The target is a bacterial nuclear transport factor 2 family protein.

Target sequence: MDIQQLQDEFAIRKLAEQYSDAANRVDAGLFRALWTADAEWIIGPPISRQFVGLDNIVTAFDHLLNSWDFFVQLSTSAHIQVTGATATANFYVNEIARSQPDGTNSNYNLARYTDELVKVDGAWLFRKRDYRVLYLDQTPLTGTAFHVR

Starting binder: RRRRRRPLTEEEEEMLEEMREEFEEAKEEAEEAIEEGDEEALEEVVEEAREALDEYFDSNSSNLVSYPFNFKTQLYLLTLEYEERKERRRRRR

In silico complex, binder last:
């Protein structure tokens, strides 16, 4: 692996880490910065929704993530293939969320992102990100959430 | 910094209760259709419920979006349970 390929892979991993951090912080500004203007965000079954274009993607993100009492997503186990200024990647996600502190509307998801990325002006961005659930558990999450700074 | 979700307004709580009641009715109908093996009834009630939940999701007027999200998930799991029952019966024959 040459230096350019190594740099591109590190940048793509960082992009995915920034995505999860934006989701965990509910940071719409950071989230917007990760996408191309014509990007596509697909949430597969059971939700089965698609959002096209930055404004639609950020609006959906803001509404969805602000509706949880607690949400955390951890992304790992990447597979990245770079071809010039384009790339594909897979990331596996461990994700929990609940709507109420008592565990009402809880989800524990193991999922996979399938991504298409482009390098624009030296920066890698998501052109397409497709979320697929691999394992789902709705057992109430009744643990204590700490809302830290 | 992690943001704490604010309490629901009285209006939001009423909207949630209405949505929950409608969802529970749809869920009972779906469960009855599954028990009776009535695939057409199951498909109809699930599709109608999903369309209603998607309309709520698209309204953008509420911070209750996580509830239609979760309700759609529960309905989807019921349809998978039905399909598994069908596949097991098919393999046994």
């Amino acid at each position: 692996m040459d230096i350019q390929q190594l740099q591109d892979e590190f940048a793509i991993r960082k992009l995915a880490e920034q995505y999860s951090d934006a989701a965990n912080r509910v940071d719409a500004g950071l989230f917007r910065a990760l996408w191309t203007a014509d990007a596509e965000w697909i949430i597969g079954p059971p939700i089965s929704r698609q959002f096209v274009g930055l404004d639609n993607i950020v609006t959906a993100f803001d509404h969805l993530l602000n509706s949880w009492d607690f949400f955390v997503q951890l992304s790992t186990s990447a597979h990245i293939q770079v071809t010039g200024a384009t790339a594909t990647a897979n990331f596996y996600v461990n994700e929990i969320a609940r709507s109420q502190p008592d565990g009402t509307n809880s989800n524990y998801n193991l999922a996979r992102y399938t991504d298409e990325l482009v390098k624009v002006d030296g920066a890698w961005l998501f052109r397409k990100r497709d979320y697929r659930v691999l394992y789902l558990d709705q057992t109430p999450l009744t643990g204590t959430a700490f809302h830290v700074r | 910094r992690r943001r704490r979700r604010r309490p629901l307004t009285e209006e939001e709580e009423e909207m949630l209760e209405e949505m929950r009641e409608e969802f529970e009715e749809a869920k009972e109908e779906a469960e009855e259709a599954i028990e009776e093996g009535d695939e057409e009834a199951l498909e109809e009630v699930v599709e109608e419920a999903r369309e209603a939940l998607d309309e709520y999701f698209d309204s953008n007027s509420s911070n209750l979006v996580s509830y239609p999200f979760n309700f759609k998930t529960q309905l989807y799991l019921l349809t998978l349970e039905y399909e598994e029952r069908k596949e097991r019966r098919r393999r046994r024959r």

All structures and binding effects here are computed, not measured.

Does N60V/Y67F bind better or worse than the starting design? The binder's loop residue N60 grazes target H63, while Y67, in helix 3, rests against target S99 and N105 and hydrogen-bonds to Q100. Better, by prediction, so this becomes the running best. F67 lies against the same residues without the hydrogen bond, suggesting the hydroxyl is dispensable. V60 still only grazes H63, but binder F57 and S62 gain hydrogen bonds to it. Either mutation could be responsible.

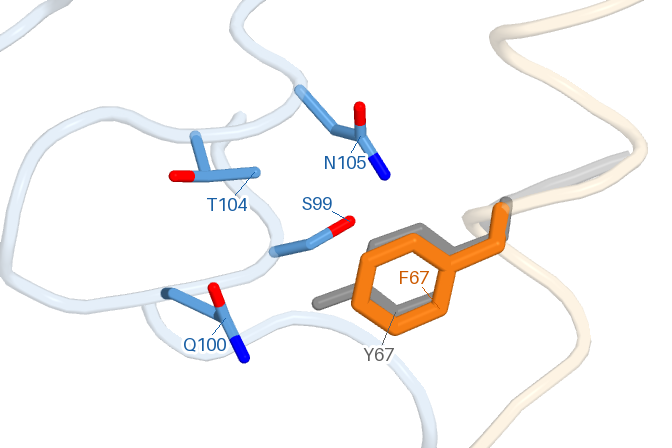
Y67F near target S99, Q100, T104 and N105, with the old side chain gray, the new one orange and target residues blue. In every panel, a dashed line is a polar contact in that particular model; the description keeps to bonds found in a majority of the models.

Up, down or flat after V60I/S62A? Binder V60 skims target H63, and S62, in helix 3, hydrogen-bonds to it. Predicted binding goes down, and the pair is dropped. Alanine cannot make that side-chain bond, and binder V65 and S66 lose contacts with target L64 and S67. The missing hydroxyl is a plausible cause, though the bulkier I60 may contribute.

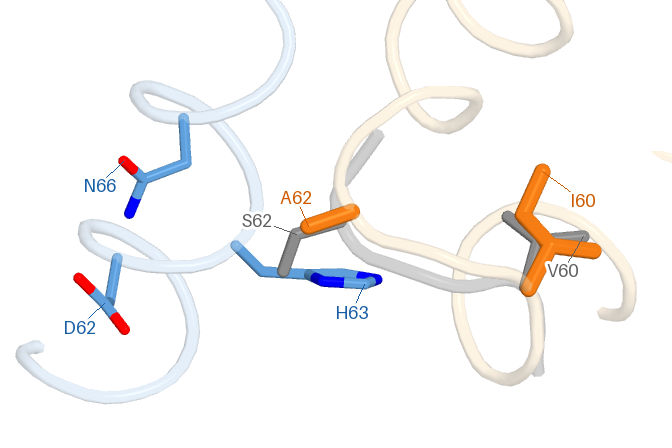
V60I/S62A near target D62, H63 and N66.

Can I order R4V/N63M without losing binding? Binder R4, in the N-terminal loop, lies against target D69, and N63, in helix 3, brushes target N66 and S67. No, predicted binding falls sharply. The variant has no reliable pose to inspect. Both mutations put hydrophobic side chains near polar target residues, but neither can be singled out.

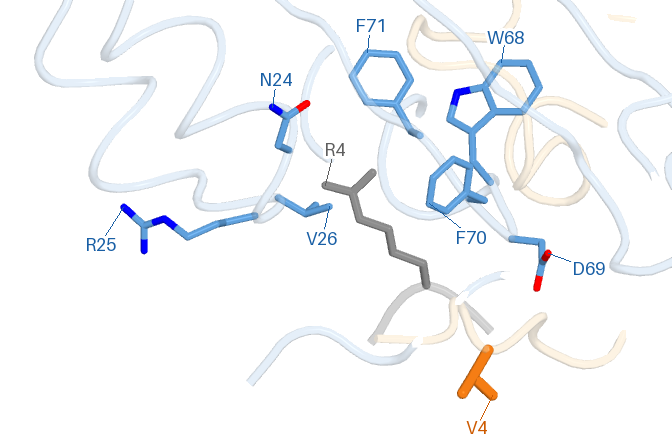
R4V, laid onto the earlier pose, near target W68, D69 and F70.

Does R4N/S61G bind better or worse than the running best? Binder R4 contacts target D69, and loop residue S61 just reaches target H63. Neither: the prediction is about the same, and the running best stays. N4 and G61 make only glancing contacts, and binder D54 loses its salt bridge to target R49. Neither original side chain seems essential.

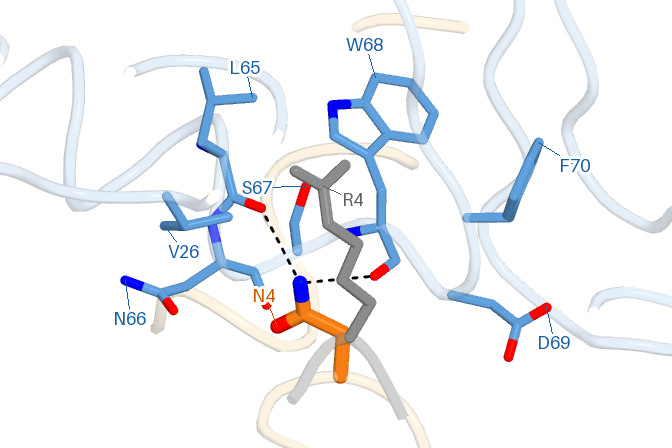
R4N near target S67, W68 and D69.

Which way does binding move after F57Q? Binder F57, in helix 2, sits against target R49 and L64, and its backbone hydrogen-bonds to H63. Far down, in the prediction, with no dependable pose. Glutamine probably cannot replace the broad nonpolar ring that covers the leucine and the arginine's long side chain.

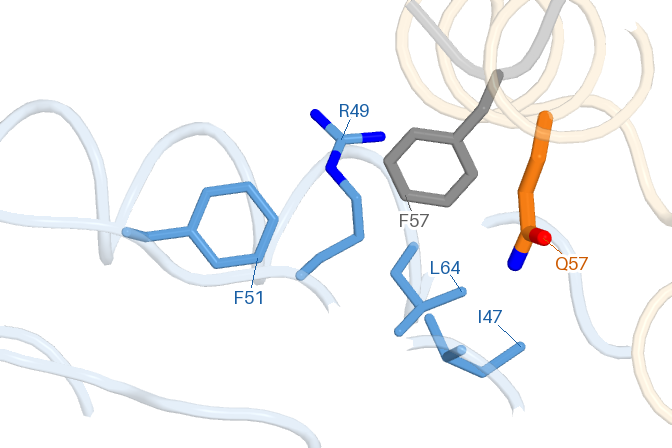
F57Q, laid onto the earlier pose, near target I47, R49, F51 and L64.

Is R5T safe to order? Binder R5, in the N-terminal loop, only brushes target D69. Yes, binding is predicted to hold steady, though the mutation is not kept. Threonine makes the same faint contact, so the positive charge appears to add little despite the nearby aspartate.

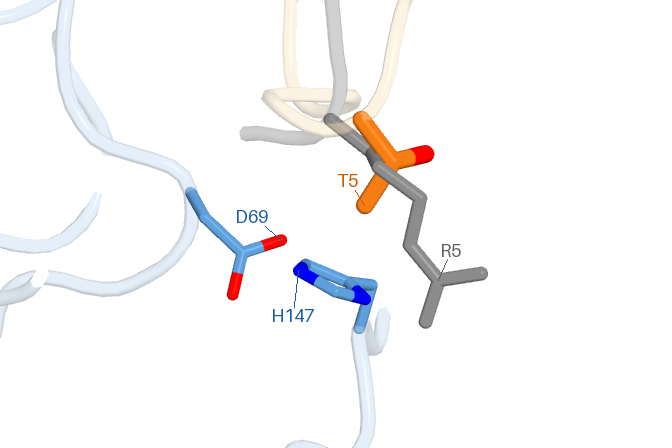
R5T near target D69 and H147.

Would S66Q bind better or worse than the running best? Binder S66, in helix 3, touches target W68 and hydrogen-bonds to S99 and, through its backbone, to S67. Better, the prediction says, and it is carried forward. Q66 hydrogen-bonds to target S67 and lies against W68, S99 and N105, while binder S62 and F67 gain contacts with N66 and T104. The longer side chain probably fills this mostly polar patch more fully while still offering a hydrogen bond.

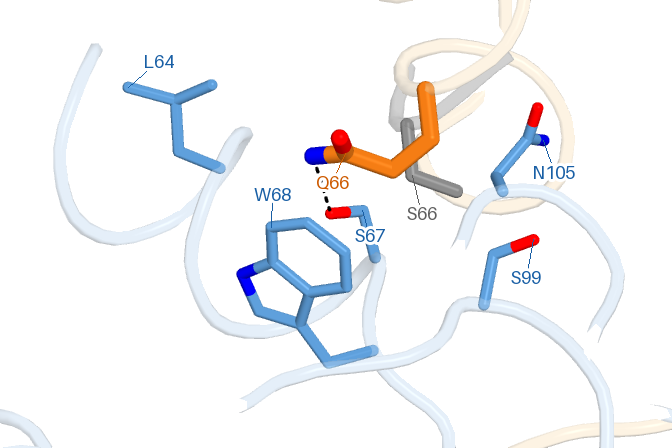
S66Q near target S67, W68, S99 and N105.

Up, down or flat after R5L/F69L? In the current model, binder R5 hydrogen-bonds to the backbone of target N66 and touches S67 and D69. Binder F69, in helix 3, meets target I47 and L64. Predicted binding goes up, making this the running best. L5 settles against S67 and W68, while L69 keeps I47 but gives up L64. Leucine against tryptophan is a plausible hydrophobic gain, but the round does not separate the two mutations.

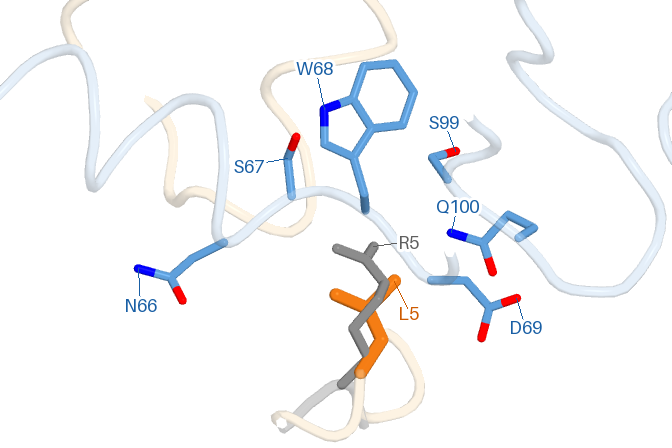
R5L near target N66, S67, W68 and D69.

Can I order S62D/F67Y without losing binding? Binder S62 hydrogen-bonds to the side chain and backbone of target H63 and touches N66, while F67 rests on target T104 and N105. Yes, predicted binding holds, and the running best stands. The aspartate still bonds to H63, though not to its backbone, and tyrosine keeps the ring's contacts. Both swaps appear to preserve the useful chemistry.

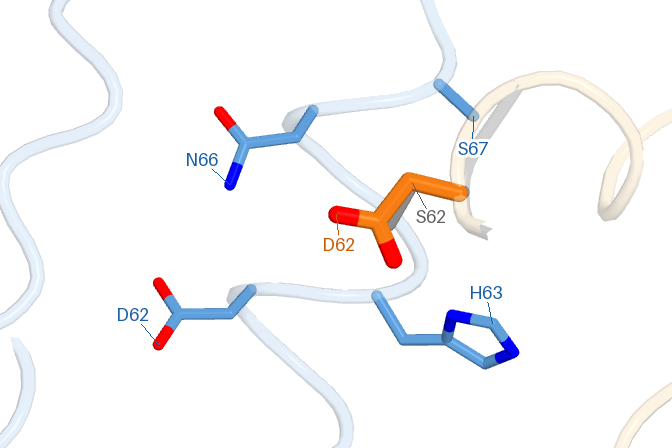
S62D near target H63, N66 and S67.

Is S62D alone better or worse than the running best? The serine being replaced hydrogen-bonds to target H63 and touches N66. Neither, by prediction, so serine stays. Aspartate retains a bond to H63 and the N66 contact, suggesting that either small polar residue serves. It follows that F67Y was probably close to neutral too.

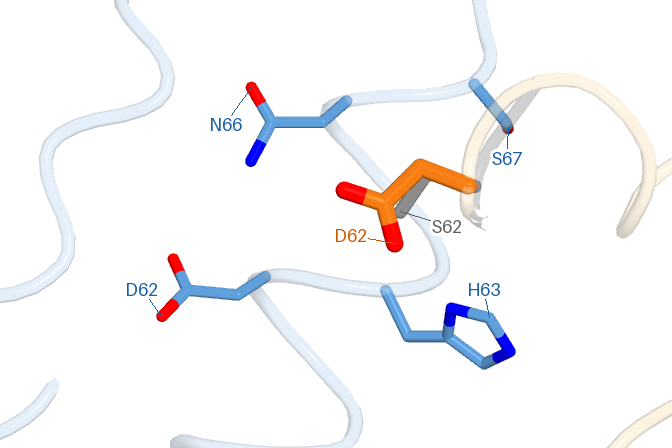
S62D near target D62, H63 and N66.

Where does binding go after V60N/S62D? Binder V60 now makes a backbone hydrogen bond to target H63, the residue that S62 also holds. Steeply down, in the prediction, and the pair is discarded. Both positions still bond to H63, although binder F57 loses target F51. Since S62D alone is neutral, V60N is the likely cause. The contacts explain little, but valine may help shape the loop beside F57.

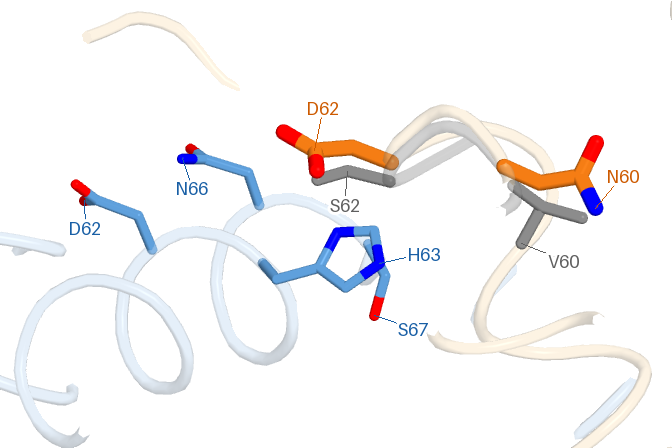
V60N/S62D near target H63, N66 and S67.

Can I safely order R1G/S62D? Binder R1, at the N-terminus, has no lasting target contact, while S62 bonds to target H63. Yes, binding is expected to stay level, and neither mutation is adopted. G1 is also unengaged, and the aspartate again bonds to H63. Binder N70 loses its hydrogen bond to target Q138 at no apparent cost.

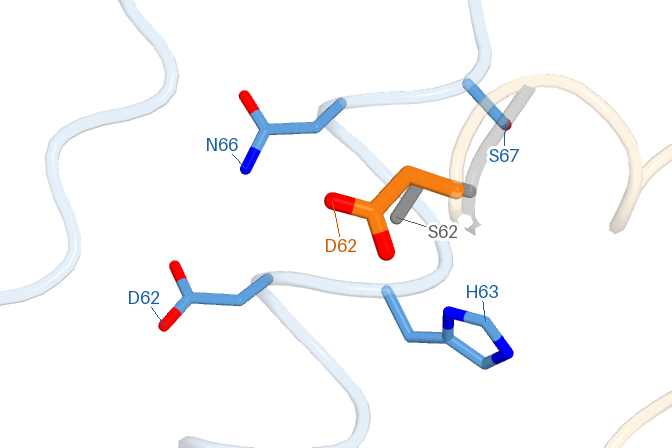
S62D beside target D62, H63, N66 and S67.

Does F57R/V65I bind better or worse than the running best? Binder F57 lies against target R49, F51, H63 and L64, and V65, in helix 3, touches H63. Much worse, by prediction, with no trustworthy pose. Arginine would put a positive charge beside target R49 and remove the ring from a largely nonpolar patch. That fits the F57Q result, though V65I may share the blame.

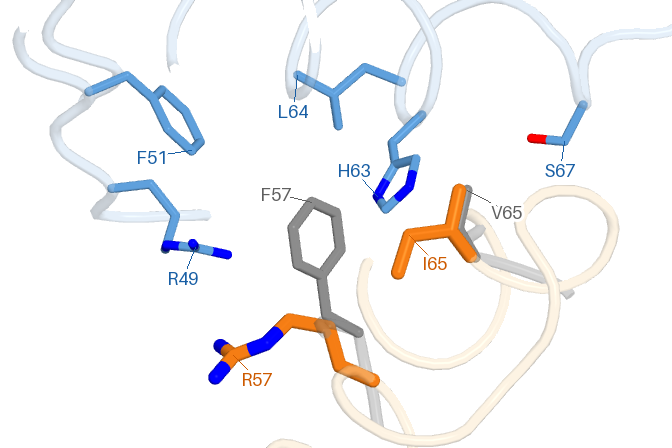
F57R/V65I near target R49, F51, H63 and L64.

Up, down or flat after R1G alone? Binder R1 makes no persistent contact with the target. Flat, as computed, leaving the running best unchanged. Glycine merely skims target R25 and V26, and binder V60 loses its backbone bond to H63. The tip of the chain seems to contribute little.

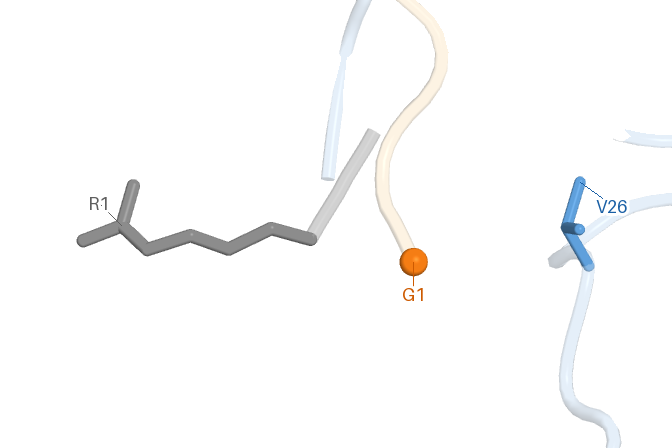
R1G near target V26, with the old binder laid onto the new pose.

Can I order R4P without losing binding? In the running best, binder R4 has no stable target partner. Yes, predicted binding is about the same, and arginine stays. Proline finds no partner either, so this position seems to tolerate both a lost charge and a stiffer backbone.

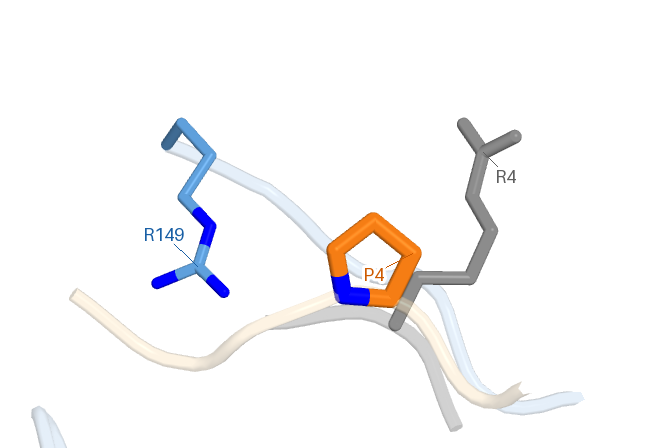
R4P near target R149.

Would F57Y/S61L bind better or worse than the running best? Binder F57 covers target R49, F51, H63 and L64, while S61 grazes H63. Worse, in the prediction, so the pair is set aside. Y57 keeps R49 and F51 but leaves H63 and L64, L61 makes no lasting contact, and binder V60 and S62 lose their bonds to H63. Either the added hydroxyl or the bulkier loop residue could be disturbing the fit around that histidine.

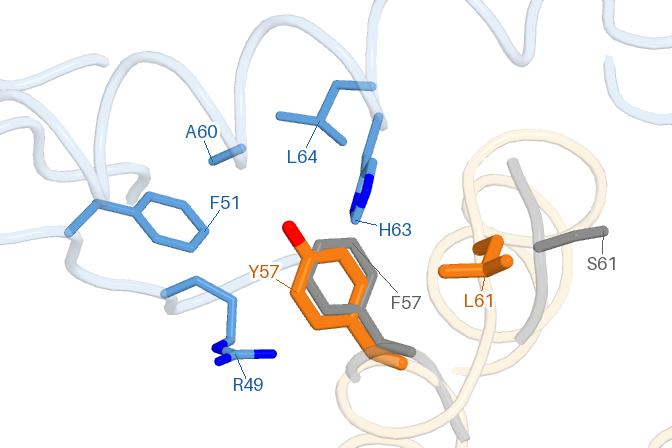
F57Y/S61L near target R49, F51, H63 and L64.

Which way does binding move after R3Y/D58V? Binder R3, in the N-terminal loop, touches target N66, and D58, in helix 2, forms a salt bridge with target R49. Predicted binding drops heavily, and no reliable pose emerges. Valine cannot pair with the arginine's charge, which is a likely cost, but R3Y has not been ruled out.

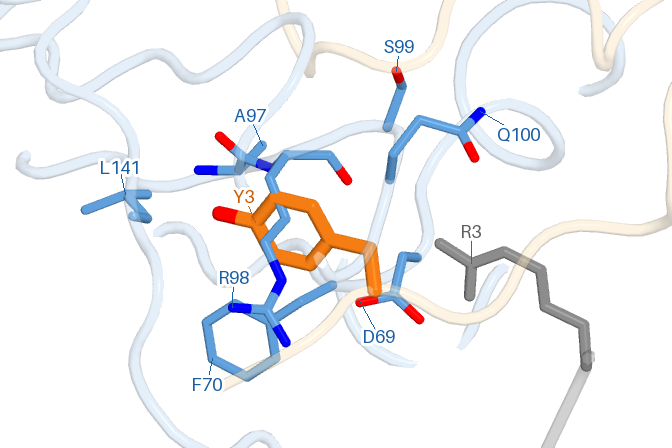
R3Y, laid onto the earlier pose, near target D69, F70 and S99.

The overall best is the design from round 8, carrying R5L/N60V/S66Q/Y67F/F69L. It has a confidently modelled interface and is predicted to bind far better than the start.

Final binder: RRRRLRPLTEEEEEMLEEMREEFEEAKEEAEEAIEEGDEEALEEVVEEAREALDEYFDSVSSNLVQFPLNFKTQLYLLTLEYEERKERRRRRR

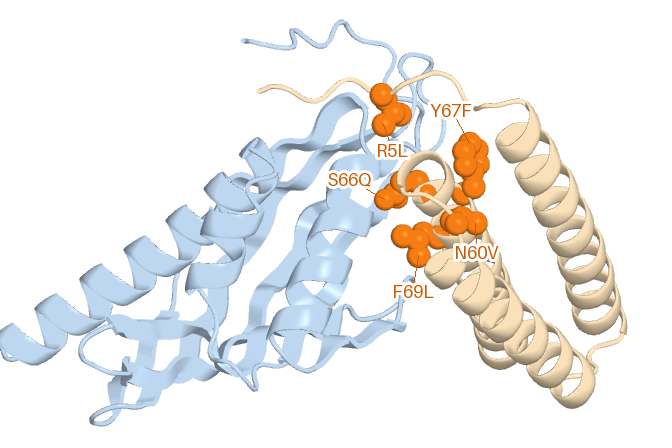
The final complex, with the target pale blue, the binder pale orange and side chains that differ from the start as orange spheres.

The predictions favor phenylalanine at binder position 57, covering target R49, F51, H63 and L64, with acidic D54 and D58 paired with R49. They favor valine at 60, a small hydrogen-bonding residue at 62 for target H63, and glutamine at 66 to span target S67, W68, S99 and N105. Either phenylalanine or tyrosine suits position 67, against target T104 and N105. Leucines at 5 and 69, favored as a pair, meet target W68 and I47. Binder K72, T73, Y76 and L77 contact target P45, P46, I47 and L136, but their alternatives are untested. Positions 1 and 4 look more forgiving.

The clearest mutations to avoid, by prediction, are glutamine at 57 and asparagine at 60. Arginine or tyrosine at 57, valine at 58, alanine at 62 and methionine at 63 also warrant caution, although each is seen only alongside another mutation.